The binder covers a mixed surface on a PadR family transcriptional regulator from Actinoplanes: a stretch of helices studded with tyrosines and charged side chains, and beside it basic strands joined by a loop. The binder is a nanobody, numbered sequentially along its chain. Every structure and binding outcome here is a computed prediction, and none comes from an experiment.

Target: MLCVDTTQLLKGVLDLAVLAALRDEDGYGYDILRRLRAAGLQDVGDASVYGTLRRLFTGGFLNTYVVPSDEGPHRKYYALNAAGRAELDRNGKTWREFASTMNDLLGDRGIV

Starting nanobody: EVQLVESGGGLVQAGESLRLSCAASGSIALADSVGWYRQPPGKQREGVAAIFVDGDTWYAESVKGRFAISKANAKNTVYLQMNSLRPEDTAVYYCKVDYRGTDYWGQGTQVTVSS

The two are predicted to dock like this:
Amino acid sequence: MLCVDTTQLLKGVLDLAVLAALRDEDGYGYDILRRLRAAGLQDVGDASVYGTLRRLFTGGFLNTYVVPSDEGPHRKYYALNAAGRAELDRNGKTWREFASTMNDLLGDRGIV
Amino acid sequence: EVQLVESGGGLVQAGESLRLSCAASGSIALADSVGWYRQPPGKQREGVAAIFVDGDTWYAESVKGRFAISKANAKNTVYLQMNSLRPEDTAVYYCKVDYRGTDYWGQGTQVTVSS
């Protein structure tokens, strides 16, 4: 039996989801995890988020900076750079087109 | 819920080395940061070194080139190798772990460097 769950769907779009989580506000790893879960991606884990951040940073889509506390460095924050914002826009459009196609196919049955 | 126990402090002569260890009661592999802080006599606590989840490190200017932070995820342990110690390095050294938005602190270990 073919079974497609949220984890399988997420594998195709995790880079986009993390870019989207950084669109309006910079964040450190736990912020991003929380934002994705609050948006409904409750199966996403720490390892997946950090792996995606590493991939996006290595790919040139993110800047990082350390936020100090009263006592020294505290957390490493991630921010979209110009390339990251362009990638979010491009992949966001591709996703919307794909999602529209899938919704049309599903809507033929009147269930969803 | 993460408990931290530092060890390896002591009294040493200037120019000598010490290695501090911090054993964590839980996994530190996915901590957003782990680090070492110190409180010199009569001064505020200050950051010494940190290692972030991506493996990148940070050092205070006063210790660059002399100290090295590392972690062994399989042992849930953070280390601080302190070389070429100076009397100015005398302080209580604390381990800190930032995990899922919470800072966990050790009780501290005394390092005293005599001239």
């Amino acid at each position: 039996m073919l079974c497609v769950d949220t984890t399988q769907l997420l594998k195709g779009v995790l880079d986009l989801a993390v870019l989207a989580a950084l669109r309006d506000e910079d964040g450190y790893g736990y912020d991003i995890l929380r934002r994705l879960r609050a948006a409904g991606l409750q199966d996403v884990g720490d390892a997946s988020v950090y792996g995606t951040l590493r991939r996006l940073f290595t790919g040139g889509f993110l800047n990082t900076y350390v936020v100090p506390s009263d006592e020294g460095p505290h957390r490493k924050y991630y921010a979209l750079n110009a390339a990251g914002r362009a990638e979010l826009d491009r992949n966001g459009k591709t996703w919307r087109e794909f999602a529209s196609t899938m919704n049309d196919l599903l809507g033929d049955r009147g269930i969803v | 819920e993460v408990q931290l126990v530092e060890s390896g402090g002591g009294l040493v002569q200037a120019g000598e080395s010490l290695r501090l260890s911090c054993a964590a009661s839980g996994s530190i592999a996915l901590a957003d940061s782990v680090g070492w802080y110190r409180q010199p006599p009569g001064k505020q606590r200050e950051g010494v070194a940190a290692i972030f989840v991506d493996g990148d490190t940070w050092y205070a200017e006063s210790v660059k080139g002399r100290f090295a932070i590392s972690k062994a995820n399989a042992k849930n342990t953070v280390y601080l190798q302190m070389n070429s110690l100076r009397p100015e390095d005398t302080a209580v050294y604390y381990c800190k772990v930032d995990y899922r938005g919470t800072d966990y602190w050790g009780q501290g270990t005394q390092v005293t460097v005599s001239s």

At the start, CDR1 lies against target Tyr28, Asp46 and Tyr50. CDR2 spans from target Tyr50 to the strands, where binder Asp54 and Asp56 pair with target Lys76. In CDR3, Asp98 pairs with target Arg75 and Arg100 with target Asp46, while the framework holds the target loop at Glu71. Each mutant is compared with the parent sequence, meaning the best design so far, and all mutations are in the binder.

The first mutant is A29S+V53Q. Ala29 has no lasting contact with the target, and Val53 rests against target Tyr50. Predicted affinity is higher, and both mutations enter the parent sequence. Ser29 still makes no stable contact and Gln53 still lies on Tyr50, so the contacts do not explain the gain.

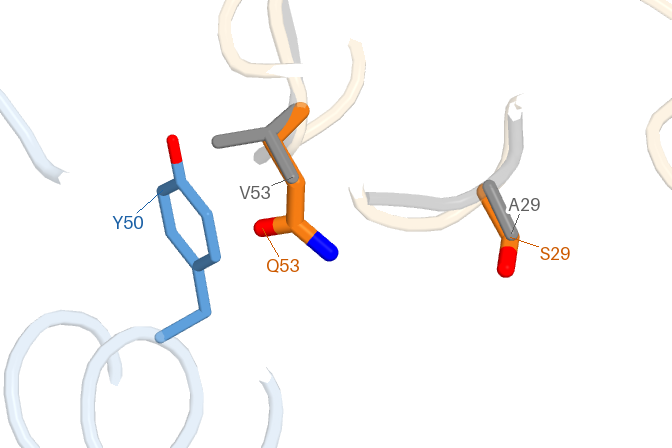
A29S+V53Q near target Tyr50, with old side chains in gray, new ones in orange and target residues in blue. Only one of the repeated predictions is pictured each time, with dashes for its possible hydrogen bonds; the text counts only contacts that most of the models share.

In D32R+W58F, the original Asp32 touches target Tyr28 and hydrogen bonds to Tyr50 and the Tyr30 backbone, while Trp58 contacts target Val66 and His74. The mutant is predicted to bind far more weakly. It cannot be placed reliably on the target. One plausible cause is that arginine cannot accept hydrogen bonds as aspartate does, though the smaller ring at 58 may contribute.

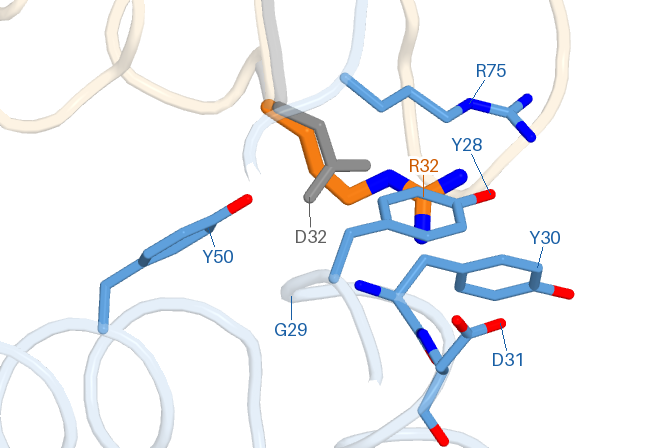
D32R laid onto the parent's pose, near target Tyr28, Tyr30, Asp31, Tyr50 and Arg75.

Q53G+R100Y changes Gln53, which lies on target Tyr50, and Arg100, which leans on target Tyr30 and pairs with Asp46 despite the nearby positive charge of Arg37. The modelled interaction gets weaker. Gly53 hardly reaches Tyr50, and Tyr100 keeps the Tyr30 contact but offers Asp46 a hydrogen bond in place of a salt bridge. Either loss could be responsible.

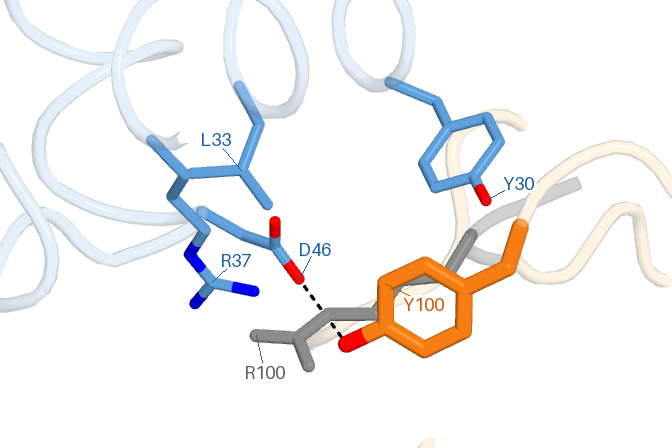
R100Y among target Tyr30, Leu33, Arg37 and Asp46.

A31L+D32E enlarges two CDR1 residues: Ala31, which grazes target Tyr50, and Asp32, with its hydrogen bonds to target Tyr30 and Tyr50. Predicted affinity is lower. Leu31 finds no stable partner, while Glu32 keeps the old bonds and adds one to the target Gly29 backbone. These contacts leave the decline unexplained.

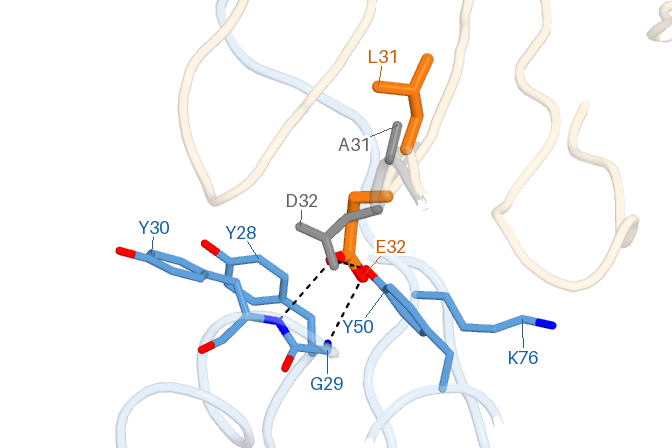
A31L+D32E beside target Tyr28, Gly29, Tyr30 and Tyr50.

L30G+Q53V removes the leucine that covers target Asp46 and Ala47 and returns the residue on target Tyr50 to valine. This mutant is predicted to bind more weakly. The Gly30 backbone hydrogen bonds to Tyr50, and Val53 touches target Tyr50 and Tyr78. The new contacts may not repay the lost leucine packing, and glycine may also loosen CDR1.

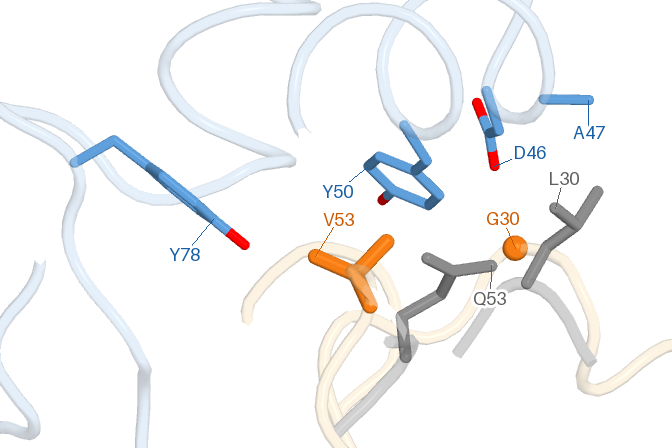
L30G+Q53V with target Asp46, Ala47, Tyr50 and Tyr78.

D56G+R100Q replaces two charged residues, Asp56 opposite target Lys76 and Arg100 opposite target Asp46. The modelled interaction gets much weaker. Gly56 only brushes Lys76, while Gln100 stays on target Tyr30 and hydrogen bonds to Asp46. Giving up both salt bridges together is the likely cost.

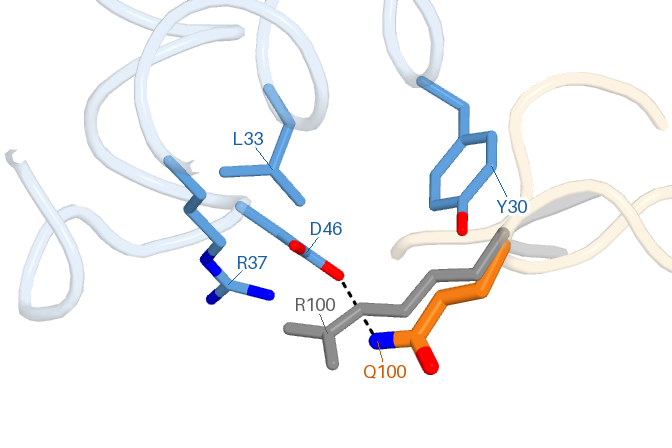
R100Q among target Tyr30, Leu33, Arg37 and Asp46.

R100V+G101D alters the same arginine, the partner of target Asp46, along with Gly101, which skims target Tyr28, Tyr30 and Arg75. Predicted affinity is far lower, and no dependable binding arrangement emerges. Valine cannot form the salt bridge, and an aspartate may crowd a spot where glycine fits.

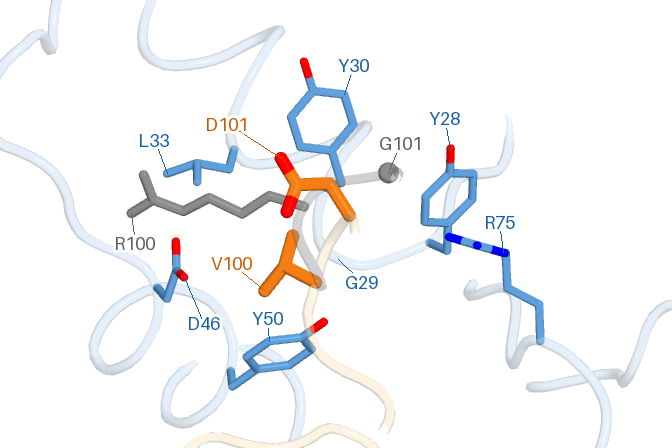
R100V+G101D near target Tyr28, Tyr30, Asp46 and Arg75.

L30M+R100T changes two neighbors of target Asp46: Leu30, which also touches target Ala47, and Arg100, which also touches target Tyr30. The mutant is predicted to bind much more weakly. Met30 reproduces the leucine's contacts, whereas Thr100 retains Tyr30 but loses Asp46. This points to the missing salt bridge, in line with the other replacements of Arg100.

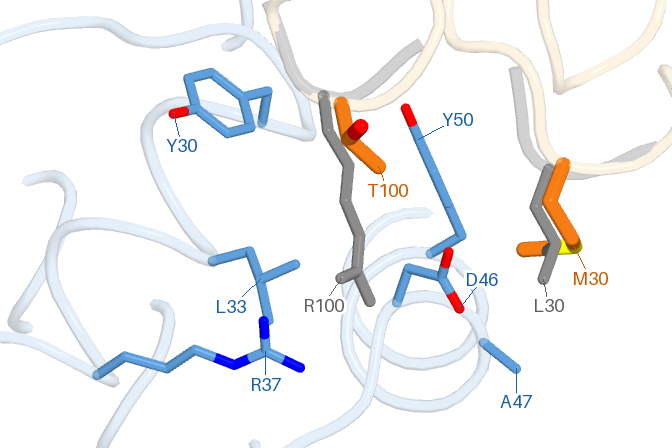
L30M+R100T with target Tyr30, Arg37, Asp46 and Ala47.

Q53L+W58T replaces Gln53 on target Tyr50 and Trp58 on target Val66 and His74. The modelled interaction gets weaker. Leu53 keeps Tyr50 and bonds through its backbone to target Arg54, while Thr58 touches target Pro73 instead of the strands. Threonine probably covers too little of the surface that the large ring occupied.

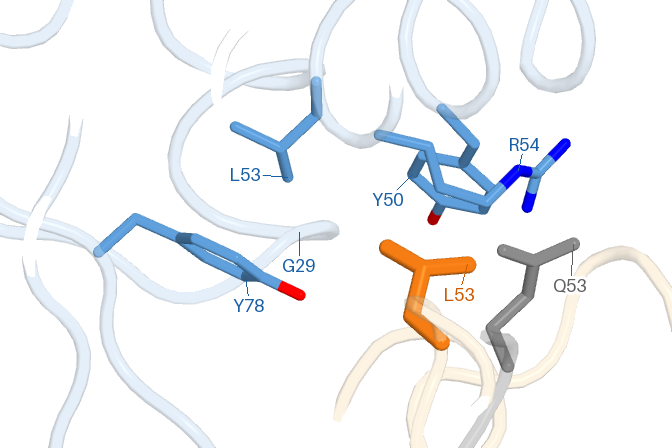
Q53L near target Tyr50, Leu53, Arg54 and Tyr78.

In F52W+D54L, the original Phe52 lies across target Val66, His74, Arg75 and Lys76, and Asp54 forms a salt bridge with that lysine. The mutant is predicted to bind more tightly and becomes the parent sequence. Trp52 contacts target Val66, Pro73 and Lys76 and hydrogen bonds to the His74 backbone. Leu54 reaches a different patch, made of target Arg54, Phe57 and Tyr78. Burying leucine against these rings plausibly outweighs the lost charge pair, especially as binder Asp56 still serves Lys76, but the tryptophan may share the credit.

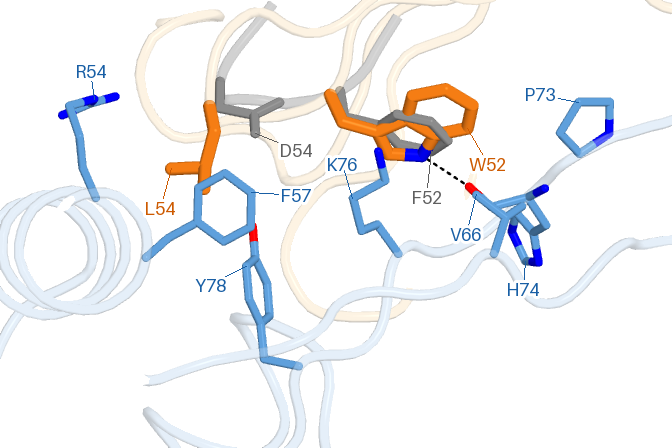
F52W+D54L with target Arg54, Phe57, Val66, His74, Lys76 and Tyr78.

D98E+D103L changes Asp98, paired with target Arg75, and Asp103, hydrogen bonded to target His74. Predicted affinity is much lower. Glu98 preserves the salt bridge, but Leu103 trades His74 for target Pro73, and binder Tyr37, Arg45 and Gly47 all lose their hold on target Glu71. The mutations seem to shift the way the target loop sits against the framework.

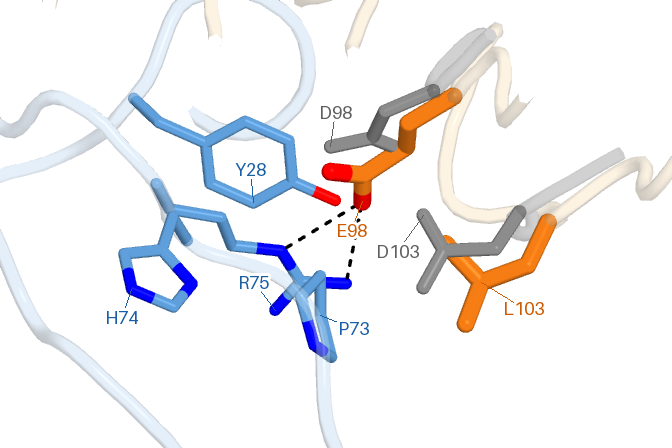
D98E+D103L beside target Tyr28, Pro73, His74 and Arg75.

D32T+D103T puts threonine in place of Asp32, now bonded to target Tyr50 and the backbones of Gly29 and Tyr30, and of Asp103 at target His74. The modelled interaction gets far weaker, with no trustworthy placement of the binder. Threonine is short, branched and uncharged, and probably cannot reproduce the carboxylates' hydrogen bonds.

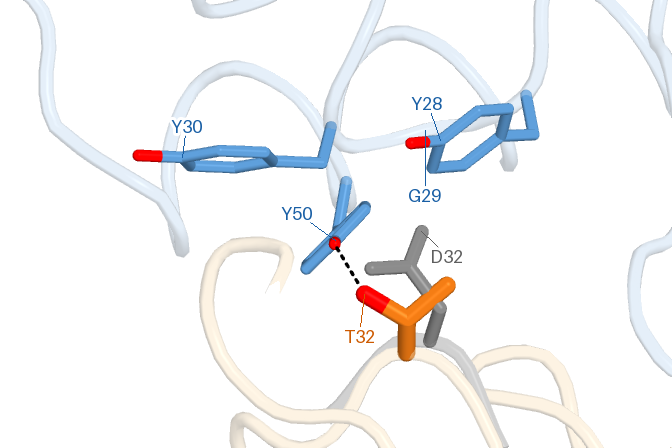
D32T near target Tyr28, Gly29, Tyr30 and Tyr50.

Q53G+T102I alters Gln53, which lies on target Tyr50 and bonds through its backbone to Arg54, and Thr102, which only grazes target Arg75. Predicted affinity is higher, and both mutations join the parent sequence. Neither new residue makes much contact, but binder Leu54 now also reaches target Tyr50 and Leu53, and binder Asp32 settles against Tyr50. Glycine may make room for these residues to move closer, although Ile102 could contribute. The earlier Q53G mutant lacked Leu54 and gave up Arg100, which could explain its different outcome.

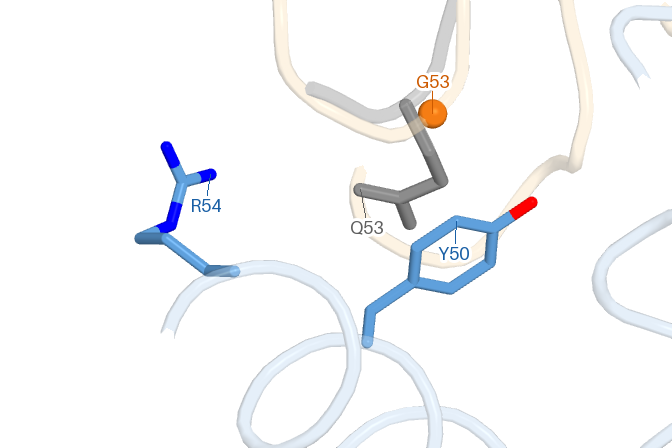
Q53G beside target Tyr50 and Arg54.

D98N+D103S neutralizes the aspartates that face target Arg75 and His74. The mutant is predicted to bind far more weakly. Asn98 and Ser103 make only glancing contacts, so both the salt bridge and the hydrogen bond disappear. Since asparagine is nearly the size of aspartate, charge is probably what matters at 98.

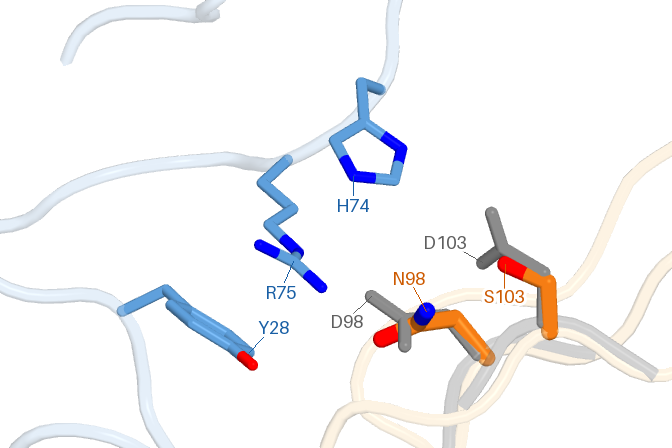
D98N+D103S with target Tyr28, His74 and Arg75.

L54Y+G101R enlarges Leu54, nestled among target Tyr50, Leu53, Arg54, Phe57 and Tyr78, and Gly101, whose backbone bonds to target Arg75. Predicted affinity is far lower. Tyr54 keeps only Arg54, suggesting that its ring does not fit the pocket. Arg101 gains a salt bridge to target Asp31 but sits close to target Arg34 and Arg75, where repulsion may cancel that benefit.

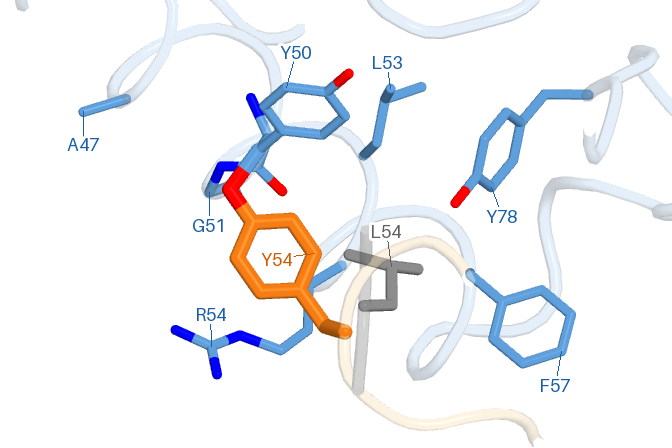
L54Y among target Tyr50, Leu53, Arg54, Phe57 and Tyr78.

D98E+D103F again changes the partners of target Arg75 and His74. The modelled interaction gets weaker. Glu98 holds the salt bridge, and Phe103 lies against His74 and Arg75 without a hydrogen bond, while binder Trp105 loses touch with target Glu71. Aromatic packing appears to be an incomplete substitute for the polar contact, though the longer acid at 98 may also cost something.

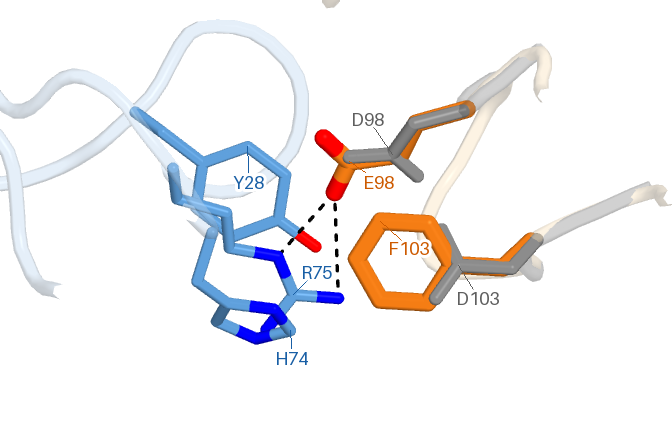
D98E+D103F with target Tyr28, His74 and Arg75.

L30F+L54S replaces Leu30 on target Asp46 and Ala47, and Leu54 in its pocket beside target Phe57. This mutant is predicted to bind much more weakly. Phe30 keeps the old contacts and adds target Tyr50, but Ser54 scarcely touches the target. Emptying the pocket is the likelier cause.

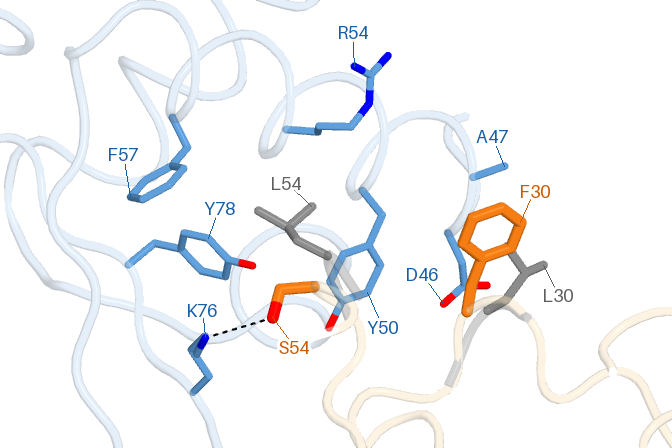
L30F+L54S with target Asp46, Ala47, Tyr50, Arg54, Phe57 and Tyr78.

The best design overall carries A29S+F52W+V53G+D54L+T102I relative to the start. Its predicted affinity is far higher than the starting nanobody's, and its interface is modelled with confidence.

Final nanobody: EVQLVESGGGLVQAGESLRLSCAASGSISLADSVGWYRQPPGKQREGVAAIWGLGDTWYAESVKGRFAISKANAKNTVYLQMNSLRPEDTAVYYCKVDYRGIDYWGQGTQVTVSS

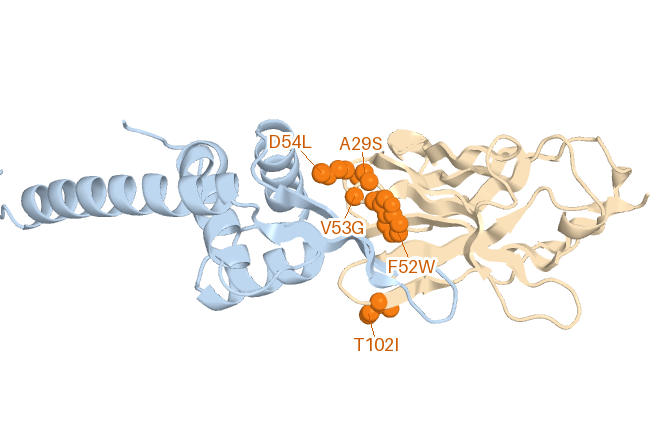
The final complex, with the target in pale blue, the binder in pale orange and the side chains that differ from the start as orange spheres.

Because the mutations come in pairs, preferences at single positions remain inferences. In CDR2, the predictions favor leucine at 54 to fill the pocket lined by target Tyr50, Leu53, Arg54, Phe57 and Tyr78, with glycine beside it at 53. They favor large aromatics at 52 and 58 over the target's strands and loop, and leucine at 30 against target Asp46 and Ala47.

Around this packing, they favor precisely matched polar groups: binder Asp32 for target Tyr50 and the Tyr30 backbone, Asp56 for target Lys76, Asp98 for target Arg75, Asp103 for target His74, and Arg100 for target Asp46, with glycine retained at 101. The changes to avoid are removing these charges, lengthening the acids at 32 or 98, placing a bulky ring or a small polar group at 54, adding a charged side chain at 101, and disturbing the framework's hold on target Glu71.